User: The target is the cation uptake regulator from Neisseriaceae.

Target sequence: MKTNFKQKIIEQARREDLQVTALREQVLDIVLQQSGVIKAYNVLSQMQQQSEGVLAPPTAYRALDFWADQGVLHKVAAVNGYILCSHAQHECNDHCHDHEEAEAHHSAFILVCTECGAADEQTLSHEWAALRAGVAESGFALKEEHVVLTGICKKCQK

Starting minibinder sequence: GEDEFNPYLLTIFAENGKIYADFIELDEDGTELSRYRIDREGAVYLVKQYKKIAEYTGDPEIVKILFKKSKDEKDQILLEEIQKEVEKLLQ

Folding the sequences together gives this model.
């Protein structure tokens, strides 16, 4: 249920002593109803339709970045947009405040089609863990929470 | 209020056959507060939103839109096309 999912997200942010303002909650409602690539200008448009005044454009961008920092969204520069993180929906809601390994296992590969611009998240937990471990063996500490891979989607392959 | 909106800069450019824009929020001294890269559709929407902001505040200088020329001939054609579209939106 998206309502229960939303409440868990808000509760988690509040446990981290973060302010979930009315605007941040409004953006959360909008992004939880989206599929595929989420564009900040579309979010701003929807916020504007719900508002009586004129919204400053950074309002939407700052709120989207807030939710990306919270792990609700992946910010994907390759598509100039955001993708709702499937990890935030399910895997870590009950027991996991723990720790570095659990979060690494739920990190994502973002597949971007160079032909149509479609983006999709692939969890691939075992492959992610192997990547992080292999990079760490060379002495490099991987900071990224997701990896963007470009290619050609099934539709564009015909 | 008169100071509810910071000045904004939207720089539209073409690169590798695509239109992008940098949306920049400035303080009153011209210091960059934030910067976002956006695609063509975002740039067009922001032009429309900027027109609303300029009308709402009564300040035509609150938004500045720039077009960065390209040395690539194909990219320059794309830039000129969106420039015409933006000019129509601002009428």

The structures and binding outcomes here are all predictions, with no experimental measurements behind them.

Should the design with D to F at position 39 be considered a downgrade from the starting binder?

Expert: Yes, a predicted downgrade. The binder's D39 sits in a loop and forms a salt bridge with the target's K39. Phenylalanine has no charge to offer that lysine, which may explain the decline, though the new complex is too uncertain to say what F39 touches. The start remains the running best.

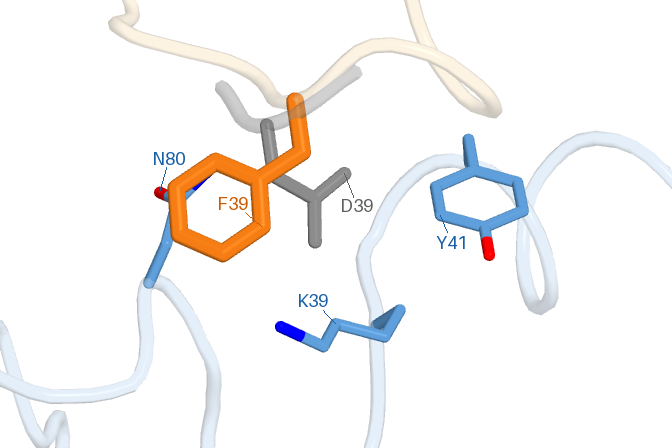
D to F at binder position 39, with the old side chain in gray, the new one in orange and the target's K39, Y41 and N80 in blue. Here and below, any dashes link polar atoms that lie close in one sampled model; the text counts only contacts that most of the models share.

User: Does I to Q at position 38 do anything to binding at all?

Expert: Yes, it is predicted to strengthen it. On the binder's third strand, I38 rests against the target's Y61, whereas Q38 hydrogen bonds to it. The binder's E41 also gains a hydrogen bond to target Y41. Tyrosine has a polar hydroxyl as well as a ring, so an amide plausibly suits this spot better than a hydrocarbon. This design becomes the running best.

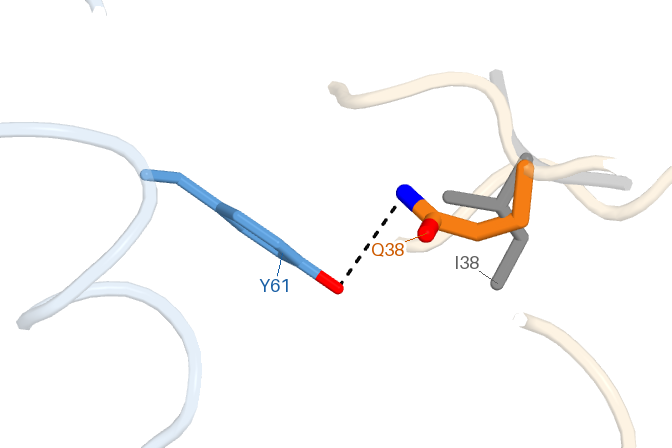
I to Q at position 38, beside the target's Y61.

User: How does a design with Y to H at position 8 and Q to I at position 38 fare against the running best?

Expert: It is predicted to fare worse. On the first strand, H8 touches target P58 as Y8 does, while I38 trades the hydrogen bond to target Y61 for simple packing. Added contacts, from binder Y36 to target D65 and binder Q49 to target P57, do not compensate. Undoing the helpful glutamine is a likely cause, but H8 may contribute. Neither substitution is kept.

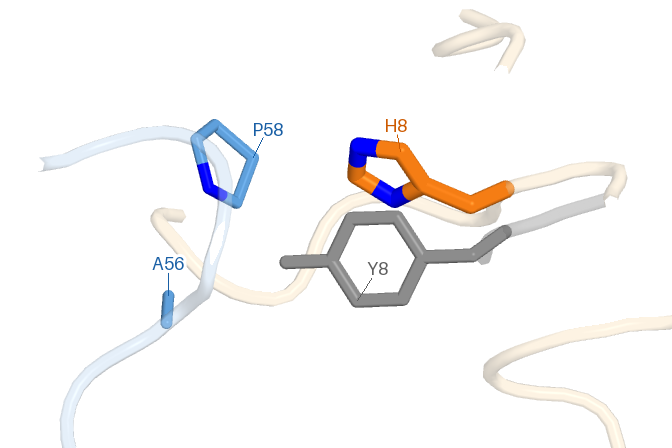
Y to H at position 8, with the target's A56 and P58.

User: Is the design with D to I at position 39 a poorer binder than the running best?

Expert: Yes, a much poorer one in the prediction. I39 lies against target Y41, but the salt bridge to target K39 is gone, as is the hydrogen bond from binder E41 to target Y41. Both hydrophobic replacements lose ground, suggesting that this loop needs its negative charge. D39 stays.

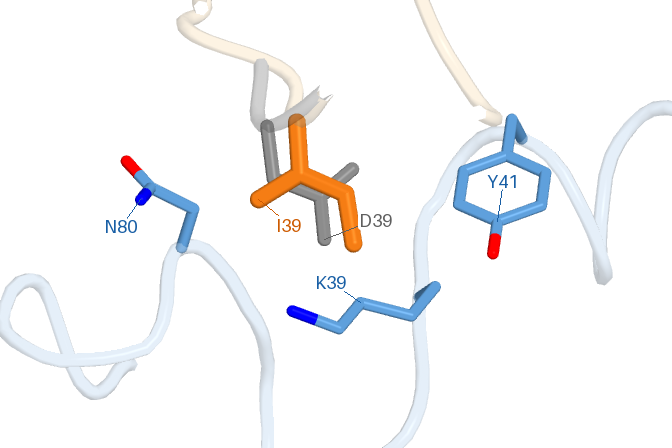
D to I at position 39, near the target's K39, Y41 and N80.

User: Is Y to W at position 50 favourable or unfavourable for binding?

Expert: Neither; it is predicted to be neutral. Y50, on the binder's first helix, packs against target P57, while W50 makes no consistent contact with the target. That particular contact seems dispensable, at least with another aromatic residue in place. The running best keeps Y50.

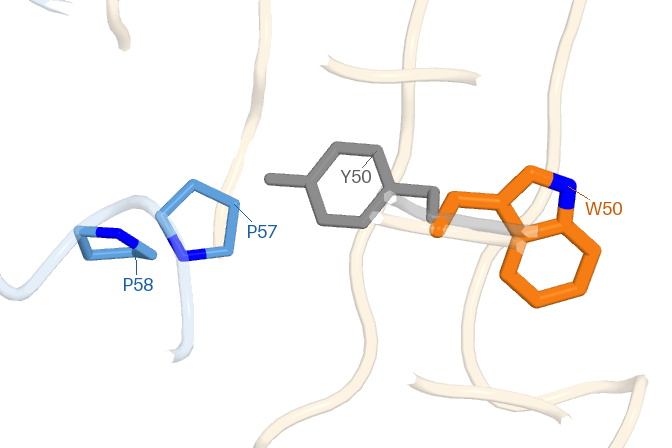
Y to W at position 50, with the target's P57 and P58.

User: Would K to W at position 52 count as a downgrade?

Expert: No, the prediction is essentially a lateral move. K52, on the first helix, only grazes target V54. Tryptophan settles against that valine, and binder Y36 gains contact with target D65. The extra packing brings no clear benefit, for reasons the contacts do not reveal, and it is not carried forward.

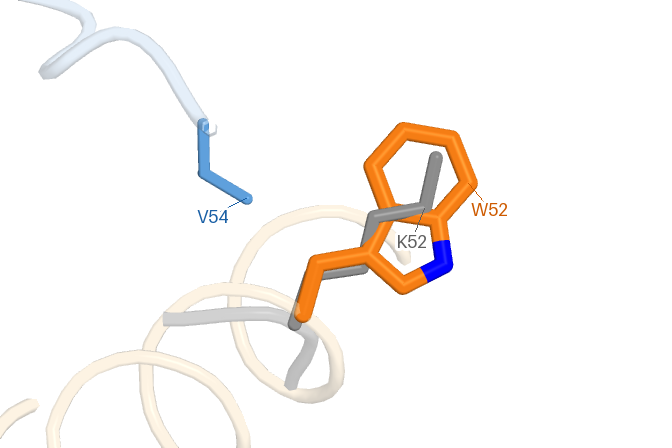
K to W at position 52, beside the target's V54.

User: Does Q to H at position 49 have any effect on binding?

Expert: Yes, it strengthens the modelled binding. From the first helix, Q49 hydrogen bonds to the target's Q48 and to the backbone of its L55. H49 keeps the backbone bond and, in place of the other, packs against target Q48 and P57. The advantage may come from a flat, rigid ring that can hydrogen bond and pack at once. H49 joins Q38 in the running best.

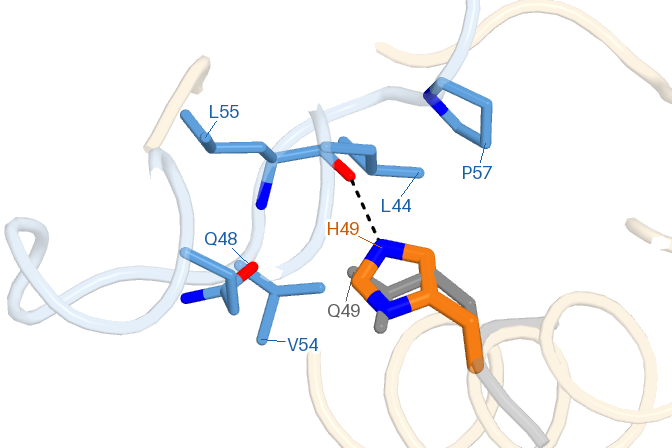
Q to H at position 49, among the target's L44, Q48, V54, L55 and P57.

User: How does G to E at position 42, together with H to L at position 49, compare with the running best?

Expert: It is expected to fare worse. On the first helix, G42 hardly reaches target Y41, while E42 packs against it and hydrogen bonds to target N80. L49 still touches target P57, but loses the target's Q48 and cannot bond to the L55 backbone through its side chain. Binder Y36 also loses a hydrogen bond to target D65. These losses may outweigh the gains, though the two substitutions cannot be judged separately. Both are dropped.

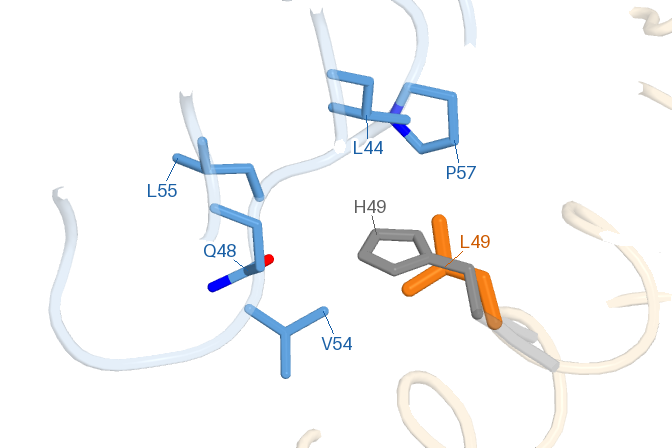
H to L at position 49, with the target's Q48, L55 and P57.

User: Does pairing Y to R at position 8 with E to M at position 41 make a poorer binder?

Expert: Yes, predicted binding is far poorer. In the running best, Y8 lies across the target's P57 and P58; R8 reaches only P58. On the first helix, M41 touches target Y41 as E41 does. Binder F5 loses target V54 and binder F23 loses target P57, although binder I53 gains V54. Thinner packing over the prolines could matter, as could added positive charge facing a site with lysine and arginine, but neither substitution is isolated. The running best stands.

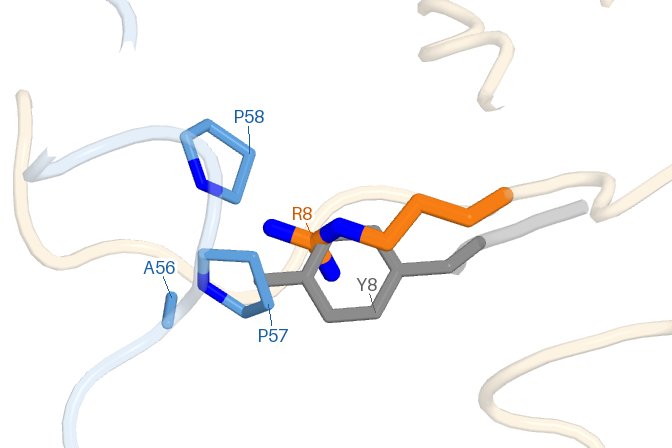
Y to R at position 8, near the target's A56, P57 and P58.

User: State whether Y to V at position 8, combined with F to M at position 23, is favourable or unfavourable.

Expert: Favourable, according to the prediction. V8 only brushes target P58, giving up the tyrosine's packing on both prolines. M23, on the second strand, covers target P57, P58 and Y61 just as F23 does. Elsewhere, binder Q38 gains packing against target Y41 and Y61, and binder D39 gains a hydrogen bond to target Y41. Slimmer side chains may let the binder settle more closely, but the credit belongs to the pair. Both enter the running best.

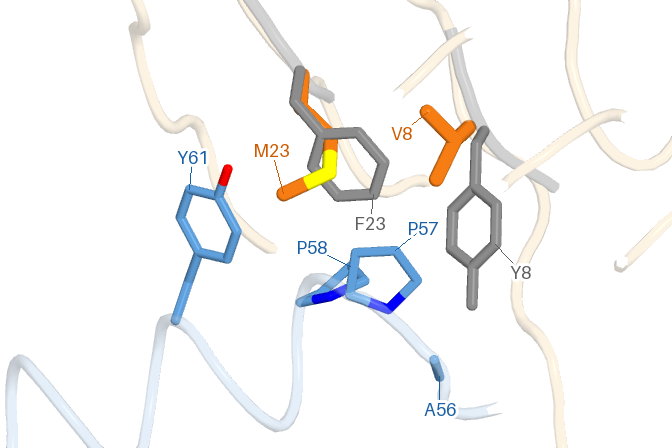
F to M at position 23 and Y to V at position 8, with the target's A56, P57, P58 and Y61.

User: Should R to K at position 37 be seen as a step down?

Expert: No, it is computed to be a sideways step. Either side chain, on the third strand, is positively charged and only skims target N80. Binder Y20 gains contact with that asparagine, while binder Y36 loses its hydrogen bond to target D65. Little change is reasonable for a conservative substitution at the rim. R37 stays.

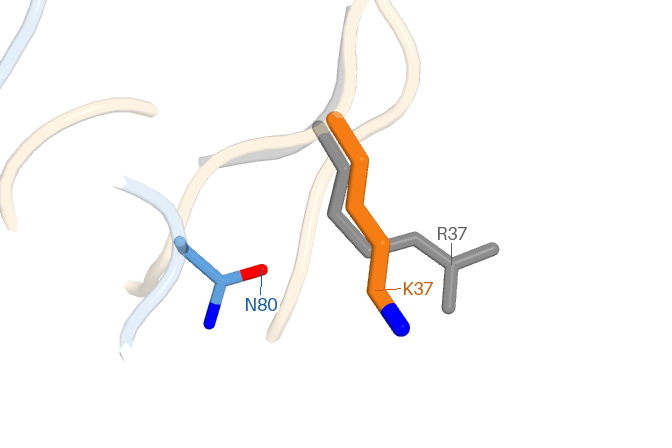
R to K at position 37, beside the target's N80.

User: Do E to I at position 4 and Y to I at position 45 together do anything to binding?

Expert: Not really, they are predicted to be neutral. The loop residue E4 has no stable contact, and I4 just reaches target A56. On the first helix, Y45 spans target Y41, L44 and S45, whereas I45 keeps only Y41. Binder E41 gains a hydrogen bond to target Y41 and binder H49 picks up target L44, perhaps offsetting that loss. Neither substitution is retained.

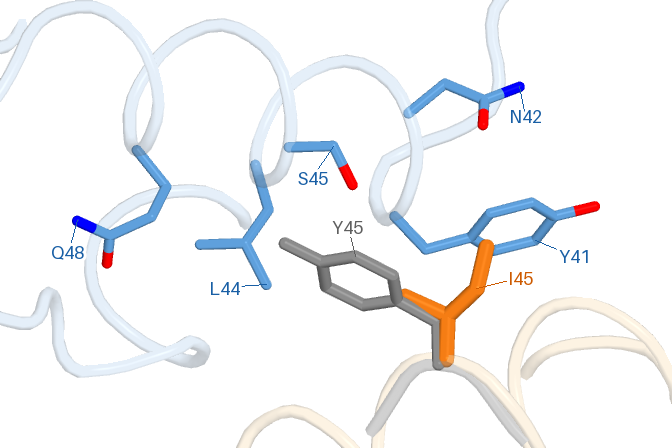
Y to I at position 45, with the target's Y41, N42, L44, S45 and Q48.

User: How does the design with Y to R at position 50 fare against the target?

Expert: It fares far worse than the running best in the prediction. Y50's contact with target P57 disappears, R50 finds no lasting partner, and the binder shifts position. Binder Q38 and D39 both lose their hold on target Y41. Since tryptophan gives up the same proline contact harmlessly, the likelier problem is placing a flexible, charged side chain where an aromatic ring helps seat the binder. Y50 stays.

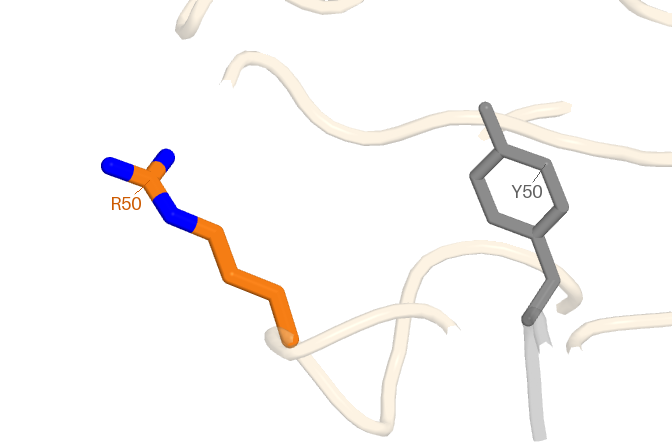
Y to R at position 50, with the old binder laid onto the new pose and no target residue near enough to draw.

User: Is the design with H to R at position 49 a weaker binder than the running best?

Expert: Yes, it is predicted to be much weaker. R49 holds none of histidine's contacts with target Q48, P57 or the L55 backbone. The binder moves, and its Y45 comes away from target Y41. Arginine can donate hydrogen bonds, but its length or charge probably does not fit a site that accepts glutamine and histidine. H49 is retained.

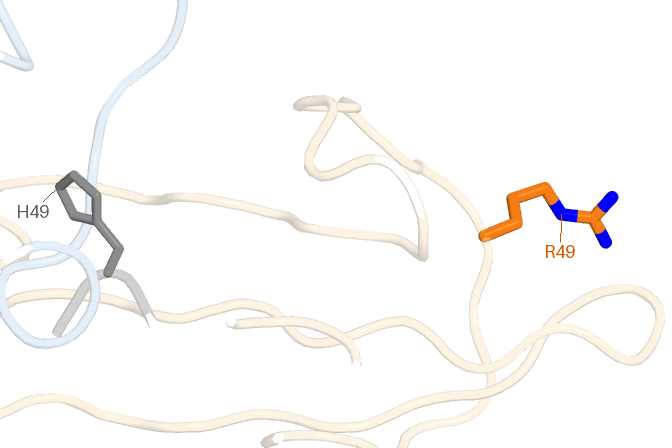
H to R at position 49, with the old binder overlaid on the new pose and no target residue within drawing range.

User: Is Y to L at position 45 favourable or unfavourable?

Expert: Neither; the modelled effect is neutral. L45 keeps the contact with target Y41 but gives up target L44 and S45, while binder H49 takes over L44 and binder R37 gains target N80. As with isoleucine, a smaller hydrophobic side chain appears sufficient. The running best is unchanged.

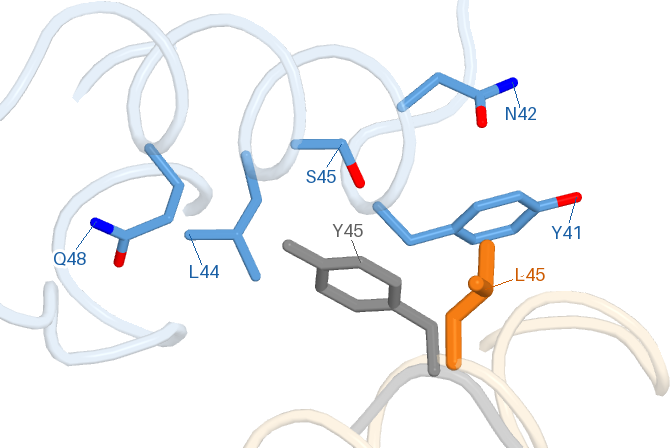
Y to L at position 45, among the target's Y41, N42, L44, S45 and Q48.

User: Which design is best overall, and what does this target want from a binder?

Expert: The best carries Y to V at position 8, F to M at position 23, I to Q at position 38 and Q to H at position 49. It is predicted to bind far better than the start, with a confidently modelled interface.

Its sequence: GEDEFNPVLLTIFAENGKIYADMIELDEDGTELSRYRQDREGAVYLVKHYKKIAEYTGDPEIVKILFKKSKDEKDQILLEEIQKEVEKLLQ

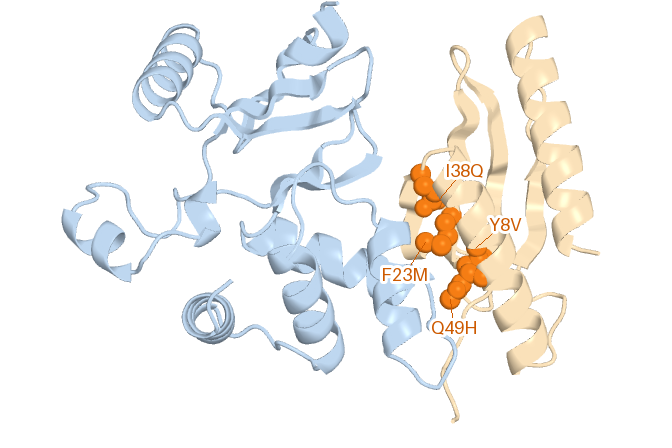
The whole final complex, with the target in pale blue, the binder in pale orange and side chains that differ from the start as orange spheres.

The predictions favour a largely nonpolar cover over the target's V54, A56, P57 and P58, supplied by the binder's F5, M23, L46, Y50, I53 and Y56. Bulk alone is not rewarded: the smaller V8 and M23 do better as a pair than the aromatics they replace.

Around that cover, they favour well-matched polar groups: histidine at binder position 49 for the target's L55 backbone, glutamine at 38 for target Y61, and aspartate at 39 for target K39 and Y41. Binder E25 pairs with target R62 and binder Y36 bonds to target D65, though neither is varied. Binder position 45 accepts tyrosine or a smaller hydrophobic residue, 50 accepts tyrosine or tryptophan, and 37 and 52 tolerate the substitutions tried.

The predictions argue against hydrophobic residues at binder position 39, isoleucine at 38, and arginine at 49 or 50. Leucine at 49 and arginine at 8 are also suspect, although each appears only alongside another substitution.